Shaping a minibinder for an acyl dehydratase from Stappia

This site on an acyl dehydratase from Stappia sp. poses a mixed chemical problem. An exposed strand edge offers backbone hydrogen bonds, while the surface beside it mingles nonpolar, polar and charged side chains. A binder has to complement both at once.

The target sequence: MTKPGTDWTPLGETRLDTGFARVSQFARALGQEERNAVPATFAATILSDPALTGPVLALAQARGAAVVHQAQEFRYHRDLKPDMRYEVKLEWLQEPGREDRVAVRGLVRDETGDLLQEFRADIVFFENRGTHDGTGAQG

The starting 64-residue minibinder: VFVARARLKKGKLKVSDKVIKKIKKEGIKFFFFFQFFFFLKLLMKLYKEGKKKKKNIDVEIKFN

Folding the sequences together gives this model.
Amino acid sequence: MTKPGTDWTPLGETRLDTGFARVSQFARALGQEERNAVPATFAATILSDPALTGPVLALAQARGAAVVHQAQEFRYHRDLKPDMRYEVKLEWLQEPGREDRVAVRGLVRDETGDLLQEFRADIVFFENRGTHDGTGAQG
Amino acid sequence: VFVARARLKKGKLKVSDKVIKKIKKEGIKFFFFFQFFFFLKLLMKLYKEGKKKKKNIDVEIKFN
């Protein structure tokens, strides 16, 4: 049984800023009444940065496929605090034999390197025409 | 460690041709615009429920 979780490929690194302006903008976009806490899903906003997720986009474009957000997961070790800057490492994984699927995860750490939270998006490439006739046509 | 997860029910997701064309043209930005906020809103609610119950939450959802 090939076990997952050891074949992740780096996508990039960035910082997560939990300053009031960014947190408030996020909370408002979600229709949440935010007061004194970082919303539980705030770290996943890193996934919206095309500079970091460009390789996943390139895979979808190369396949002529739509990108479908199939699942979202968070693993919480400790709360994020307001007015902090956390390290975020993004990684991605494409399982052999399931080329239509990609997982992207972020690992959020504080300044001491302690893992605070993980977020993961499971993505499916949805092809509406799978005409990939490299099989036997041109041998 | 507390885990909250939401996933779409297999075989129930339908993507219109218009959406597919936009995703092909605009890529992952378009994807995150439509589905991203849905998942983040849902998981905010699941987080609160899981914290109260002190249990991991994993739900399967159906779009209509």
């Amino acid at each position: 049984m090939t076990k997952p979780g050891t074949d992740w490929t780096p996508l990039g690194e960035t910082r997560l800023d939990t300053g009031f302006a960014r947190v408030s903008q996020f909370a408002r976009a979600l229709g949440q009444e935010e007061r004194n806490a970082v919303p539980a899903t705030f770290a996943a906003t890193i996934l919206s940065d095309p500079a970091l997720t460009g390789p996943v986009l390139a895979l979808a474009q190369a396949r002529g496929a739509a990108v479908v957000h199939q699942a979202q997961e968070f693993r919480y070790h400790r709360d994020l605090k307001p007015d902090m800057r956390y390290e975020v490492k993004l990684e991605w994984l494409q399982e052999p034999g399931r080329e239509d699927r990609v997982a992207v995860r972020g690992l959020v750490r504080d300044e001491t390197g302690d893992l605070l939270q993980e977020f993961r998006a499971d993505i499916v490439f949805f092809e509406n025409r799978g005409t990939h006739d490299g099989t036997g046509a041109q041998g | 460690v507390f885990v909250a997860r939401a996933r779409l029910k297999k075989g129930k997701l339908k993507v219109s041709d218009k959406v597919i064309k936009k995703i092909k043209k605009e890529g992952i930005k378009f994807f995150f615009f439509f589905q991203f906020f849905f998942f983040l809103k849902l998981l905010m609610k699941l987080y609160k429920e899981g914290k109260k119950k002190k249990k991991n939450i994993d739900v399967e959802i159906k779009f209509n």

All structures and binding outcomes here are computational estimates, and none has been measured.

The binder's first strand pairs with the target's strand from Gln70 to Tyr76, and its second helix lies across the neighbouring surface. Each mutant carries one or more swaps in the binder and is compared with the incumbent, the best design so far.

1. Problem: Imagine the starting binder with Ile28Arg and Leu40Gly, both in the second helix. How would its affinity compare? Solution: It is predicted to be far lower, so the incumbent stays. Arg28 meets target Leu57, where isoleucine met Val67. Leu40 nestled among target Phe26, Thr41 and Phe74, whereas glycine only grazes Leu30 and Thr41. Binder Gln35 also loses its contacts with target Val68 and His69. Emptying a nonpolar pocket with helix-weakening glycine is a plausible cause, but either swap could contribute.

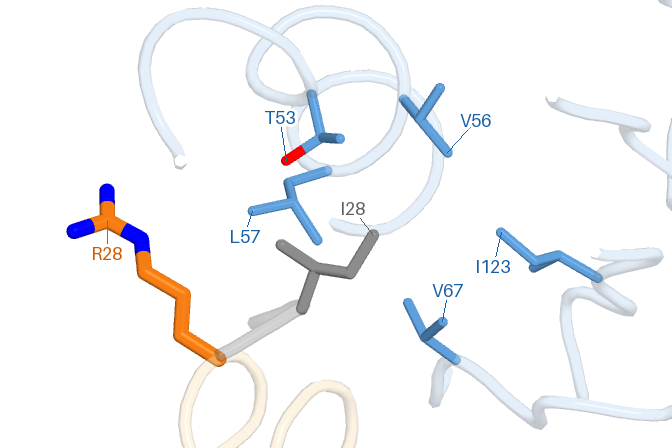
Ile28Arg near target Leu57, Val67 and Ile123, with the old side chain gray, the new one orange and target residues blue. These views use one predicted model apiece and draw its polar contacts as dashes; some don't hold up in repeat predictions, and the text doesn't count them.

2. Problem: In the model, does Arg5Ser, in the first strand, tighten or loosen the complex? Solution: Neither; the modelled complex holds about as well, and the swap is not kept. Serine still touches target Glu73 but gives up arginine's salt bridges to Glu73 and Asp122. Those charge pairs may be worth little because water competes for them.

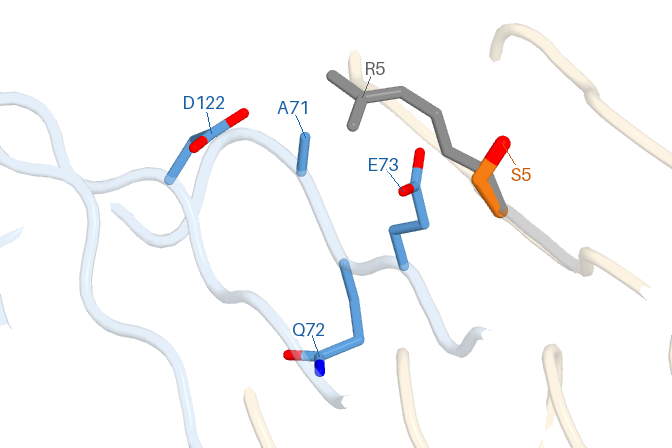
Arg5Ser beside target Glu73 and Asp122.

3. Problem: Would Phe36Leu, in the second helix, compromise the binder's hold? Solution: Unlikely; the hold is predicted to tighten, and this mutant becomes the incumbent. Leucine keeps target Leu47 and His69 as partners and trades Ala44 and Thr45 for Ser48. Nearby, binder Phe32 reaches target His69, binder Phe33 reaches target Ser48, and binder Gln35 gains a hydrogen bond to the target backbone at Val67. The smaller side chain seems to let the helix settle more snugly.

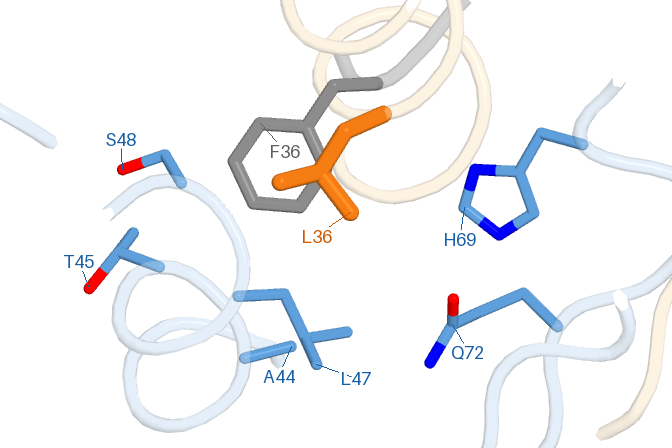
Phe36Leu among target Ala44, Thr45, Leu47, Ser48 and His69.

4. Problem: Say we engineer Phe39His and Leu43Thr into the same helix. Gain, loss or no real change? Solution: A large predicted loss, and both swaps are dropped. His39 retains phenylalanine's contacts with target His69, Ala71 and Gln72, adding a hydrogen bond to the His69 backbone. Thr43 stays against target Phe74 but exchanges Gln72 for Thr41. Both swaps put polar groups where nonpolar ones sat, which may be costly, though their effects cannot be separated.

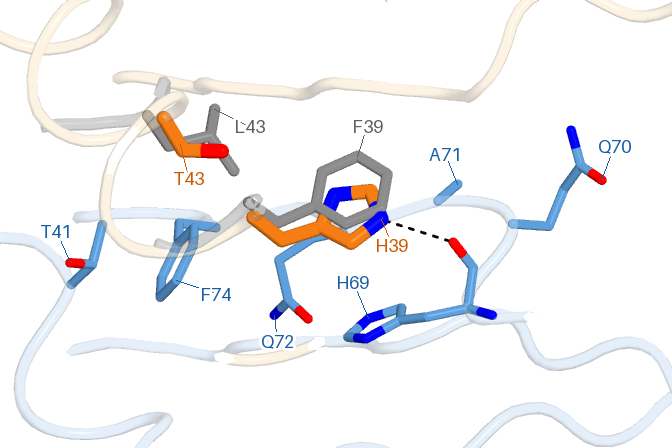
Phe39His and Leu43Thr with target Thr41, His69, Ala71, Gln72 and Phe74.

5. Problem: Picture the incumbent with only Val3Ile, in the first strand. How would its affinity compare? Solution: Predicted affinity is roughly unchanged, so valine stays. Both side chains are beta-branched, which suits a strand, and both rest against target Glu73 and Arg75. The extra carbon finds no new partner, while binder Val1 slips off target Arg75 and binder Leu40 off target Thr45.

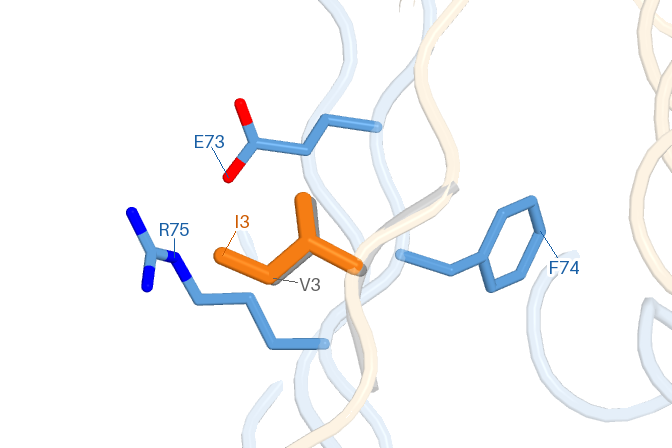
Val3Ile beside target Glu73 and Arg75.

6. Problem: Does the loop swap Lys12Arg tighten or loosen the modelled complex? Solution: Neither, by the prediction, and the incumbent stands. The positive charge is preserved, and neither side chain makes lasting contact with the target.

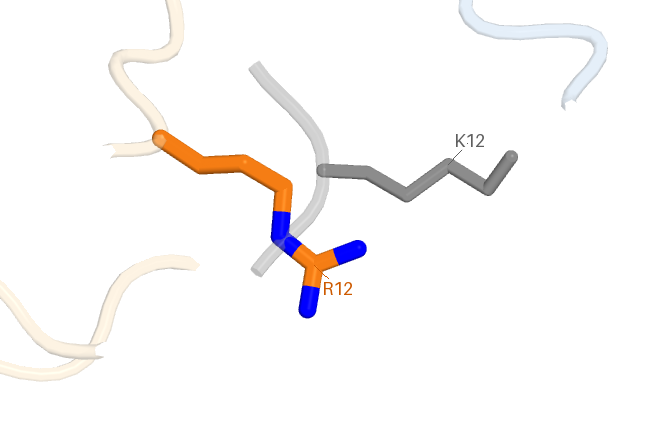
Lys12Arg, with the old binder laid onto the new pose and no target residue near enough to draw.

7. Problem: Is Met44Asp, in the second helix, likely to compromise the hold? Solution: Unlikely; the computed hold stays about the same, and methionine is retained. Methionine lies against target Leu30, Pro39, Ala40 and Thr41. Aspartate keeps Leu30 and forms hydrogen bonds to target Gln32 and the Ala40 backbone. These polar bonds may repay the lost nonpolar contact.

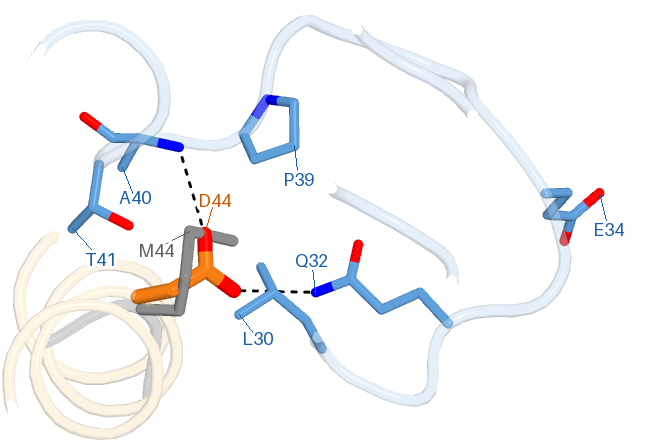
Met44Asp near target Leu30, Gln32, Pro39, Ala40 and Thr41.

8. Problem: Suppose we combine Phe2Tyr in the first strand with Leu36Ile in the second helix. Gain, loss or no real change? Solution: A predicted loss, so neither is kept. Tyr2 reproduces phenylalanine's backbone pairing and packing with target Tyr76. Ile36 keeps target Leu47 and Ser48 but loses His69, as does binder Phe32, although binder Phe33 gains target Pro50. Isoleucine branches closer to the backbone and may fit less well than leucine, but the swap is not tested alone.

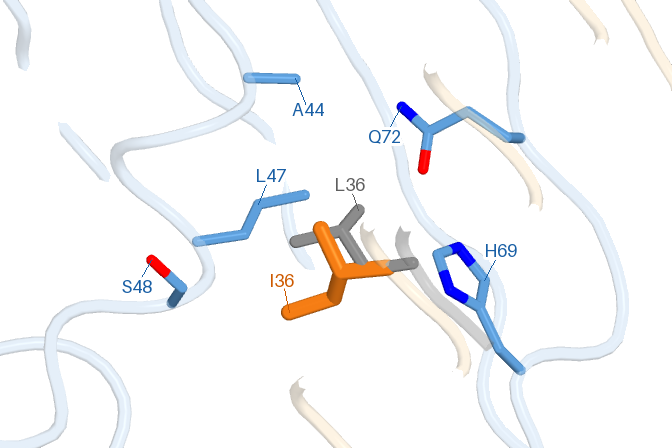
Leu36Ile near target Leu47, Ser48 and His69.

9. Problem: Imagine a mutant with Ala4Val in the first strand and Phe39Lys in the second helix. How would its affinity compare? Solution: It is predicted to be higher, and both swaps pass into the new incumbent. Val4 keeps the backbone pairing with target Phe74 and adds side-chain contact with it. Lys39 runs along target His69, Ala71 and Gln72, as phenylalanine did, and hydrogen-bonds to the His69 backbone. Elsewhere, binder Ile28 gains target Gln61, while binder Leu36 and Leu40 lose target Ser48 and Thr45, respectively. Either swap, or both, could supply the benefit.

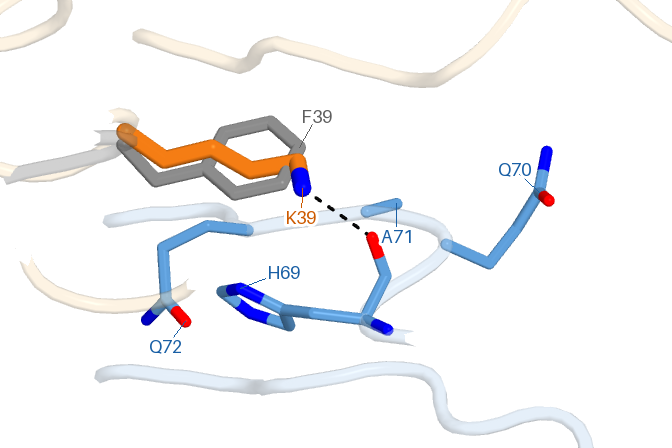
Phe39Lys beside target His69, Ala71 and Gln72.

10. Problem: Do Val3Ile and the first-helix swap Asp17Glu together tighten or loosen the complex? Solution: Neither; the model rates it about the same, and the incumbent remains. Ile3 touches target Glu73 and Arg75 just as valine does. Glu17 loses aspartate's hydrogen bond to target Asn128, with no evident cost.

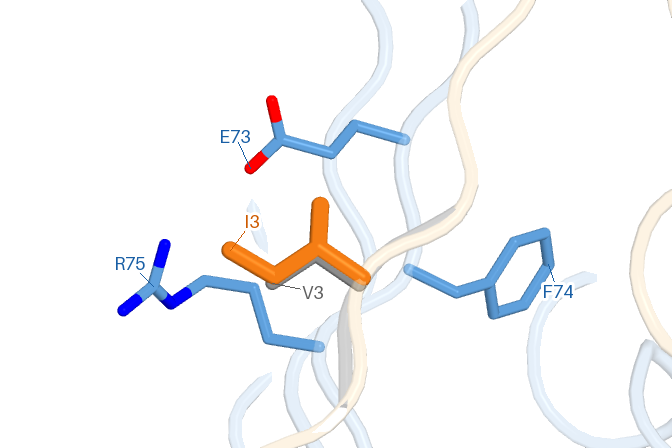
Val3Ile with target Glu73, Phe74 and Arg75.

11. Problem: Would Asp17Glu alone compromise the hold? Solution: Probably not; the predicted hold is much the same, and aspartate stays. The bond to target Asn128 disappears again, and binder Ile28 loses touch with target Leu57. With no second swap to compensate, that hydrogen bond looks dispensable.

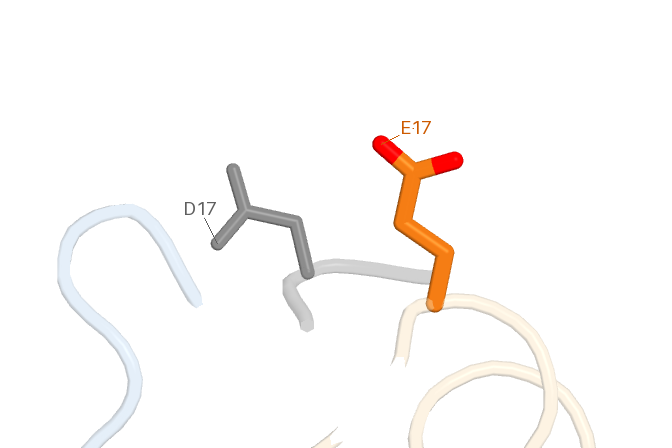
Asp17Glu, with the old binder laid onto the new pose and no target residue within drawing range.

12. Problem: Say we introduce Asp58Ser in the second strand and Lys62Pro in the loop after it. Gain, loss or no real change? Solution: No real change is predicted, and neither is adopted. These positions have no consistent target contact before or after, which probably explains why losing their charges matters so little.

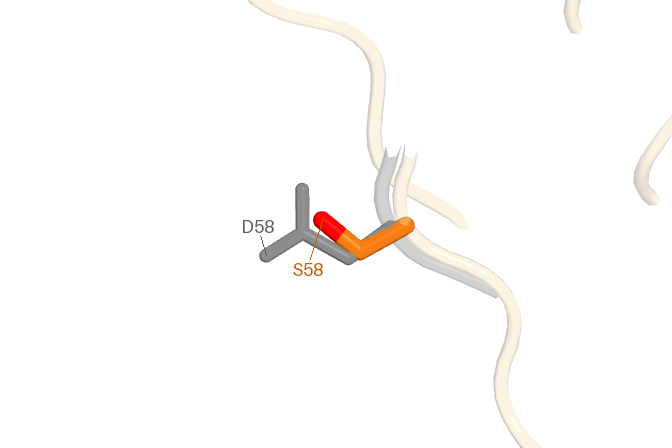
Asp58Ser, with no target residue close enough to be drawn.

13. Problem: Consider a binder that differs from the incumbent only by Phe2Leu. How would its affinity compare? Solution: Expected affinity is comparable, and phenylalanine stays. Leucine loses the side-chain contact with target Tyr76 but preserves the backbone hydrogen bonding, which may be this position's main job. Binder Val1 leaves target Arg75 and Tyr76, while binder Phe37 gains target Phe26 and binder Tyr47 bonds to target Asp79, perhaps offsetting the losses.

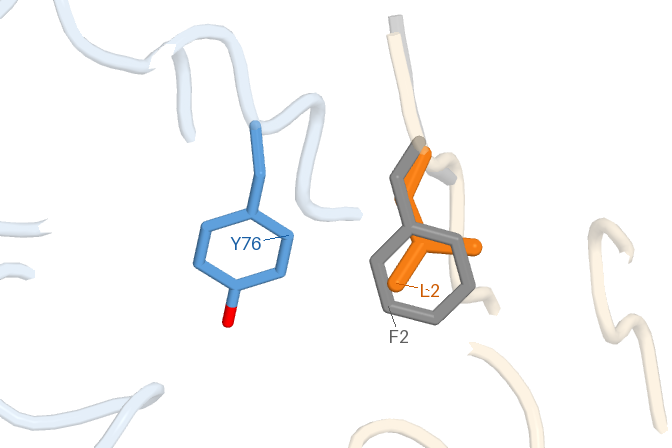
Phe2Leu next to target Tyr76.

14. Problem: In the model, does Phe33Gln, in the second helix, tighten or loosen the complex? Solution: Neither; modelled binding is about level, so the swap is set aside. Glutamine touches target Ser48, as phenylalanine does, and adds a hydrogen bond to its backbone. Against this small polar partner, an amide apparently serves as well as a ring.

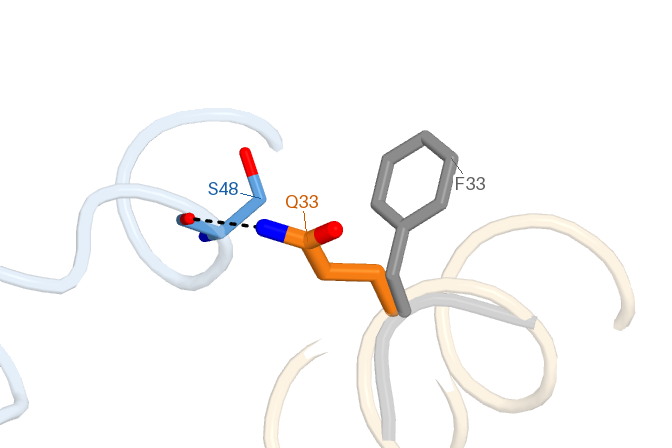
Phe33Gln next to target Ser48.

15. Problem: Would Phe31Ile, also in the second helix, compromise the hold? Solution: Unlikely; the hold is predicted to stay about the same, as does the incumbent. Phenylalanine leans on target Val67, which the shorter isoleucine only brushes. Binder Ile28 picks up target Ala60 and binder Phe32 picks up target Leu57, so neighbours may make up the difference.

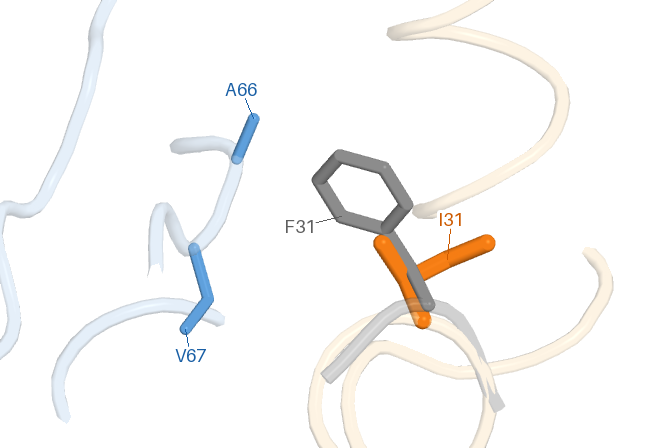
Phe31Ile near target Ala66 and Val67.

16. Problem: Suppose we pair Arg5Ser with Met44Asp. Gain, loss or no real change? Solution: The prediction is no real change, and both are dropped. Ser5 touches target Glu73 without the salt bridge. Asp44 again trades much of methionine's packing for hydrogen bonds to target Gln32 and the Ala40 backbone, and binder Tyr47 bonds to target Asp79. Each swap was neutral in an earlier incumbent, and together they remain so.

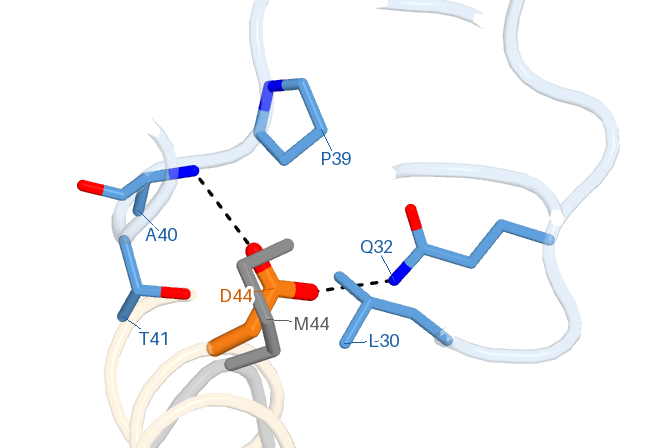
Met44Asp among target Leu30, Gln32, Pro39, Ala40 and Thr41.

17. Problem: Imagine Val3Ile alone in the present incumbent, beside binder Val4. How would affinity compare? Solution: Computed affinity is roughly unchanged, and valine is kept. The partners are still target Glu73 and Arg75, whose charged side chains probably offer little reward for extra hydrocarbon.

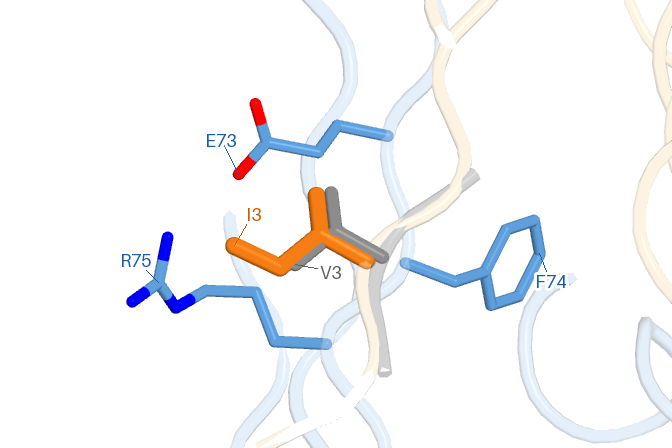
Val3Ile alongside target Glu73, Phe74 and Arg75.

18. Problem: Does Lys39Thr tighten or loosen the modelled complex? Solution: It is predicted to loosen it, so lysine stays. Threonine touches target His69 and Gln72 and hydrogen-bonds to His69, but loses Ala71 and the bond to the His69 backbone. Binder Val4 loses side-chain contact with target Phe74, binder Leu36 leaves target His69, and contacts shift around binder Ile28 and Phe32. Threonine is probably too short to span the stretch that phenylalanine, histidine and lysine all cover.

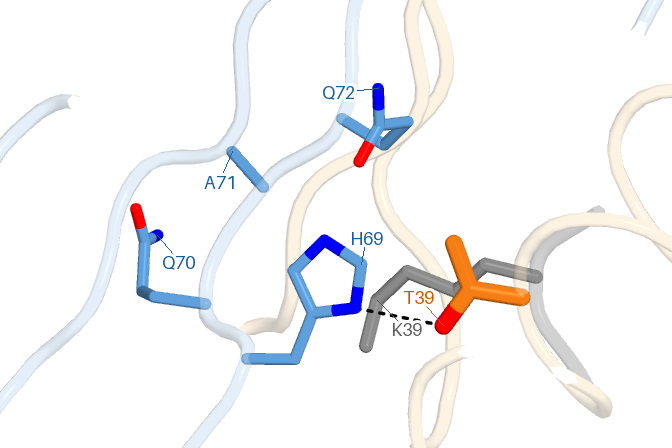
Lys39Thr beside target His69, Ala71 and Gln72.

19. Problem: Would Tyr47Phe, in the second helix, compromise the hold? Solution: Unlikely; the expected hold is about the same, and tyrosine remains. Either ring sits against target Ala40 and Tyr76, so the hydroxyl seems to add little.

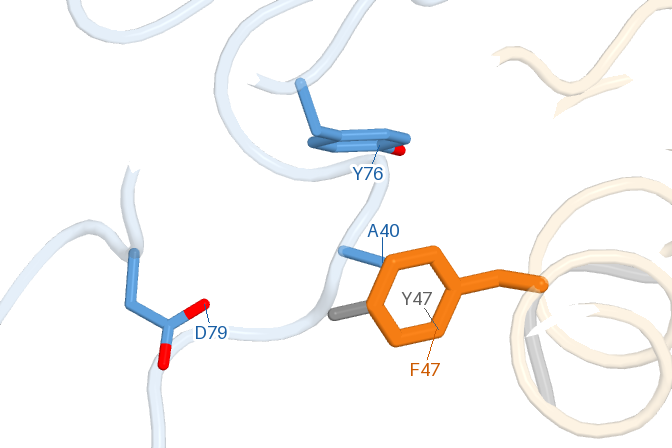
Tyr47Phe near target Ala40, Tyr76 and Asp79.

The best design carries Ala4Val, Phe36Leu and Phe39Lys. It is predicted to bind far better than the starting binder, and its interface is modelled with confidence.

Its sequence: VFVVRARLKKGKLKVSDKVIKKIKKEGIKFFFFFQLFFKLKLLMKLYKEGKKKKKNIDVEIKFN

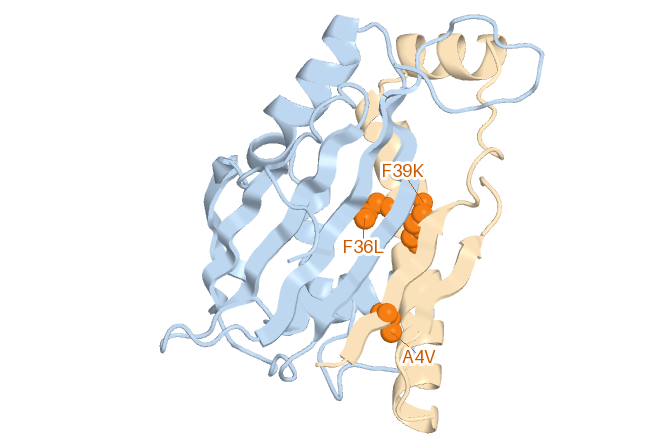
The whole final complex, with the target pale blue, the binder pale orange and the side chains that differ from the start as orange spheres.

The predictions favor a binder that pairs its backbone at positions 2, 4, 6 and 8 with target Tyr76, Phe74, Gln72 and Gln70, and seats a helix alongside. At binder position 36 they favor leucine over phenylalanine, against target Leu47 and His69. At 39 they favor lysine over threonine, probably for its reach along target His69, Ala71 and Gln72. Valine at 4 adds contact with target Phe74, though its own contribution is not isolated.

The predictions also favor keeping binder Ile28 against target Val67, and binder Leu40 and Leu43 against target Phe74. The combinations to avoid are Arg28 with Gly40, His39 with Thr43, and Tyr2 with Ile36, with the blame unresolved within each pair. Binder positions 3, 5, 12, 17, 31, 33, 44, 47, 58 and 62 tolerate the swaps tried, as does position 2 with leucine. Overall, the models favor well-fitted side chains along the target's strand from His69 to Phe74, and respond little to hydrogen bonds or salt bridges gained or lost elsewhere.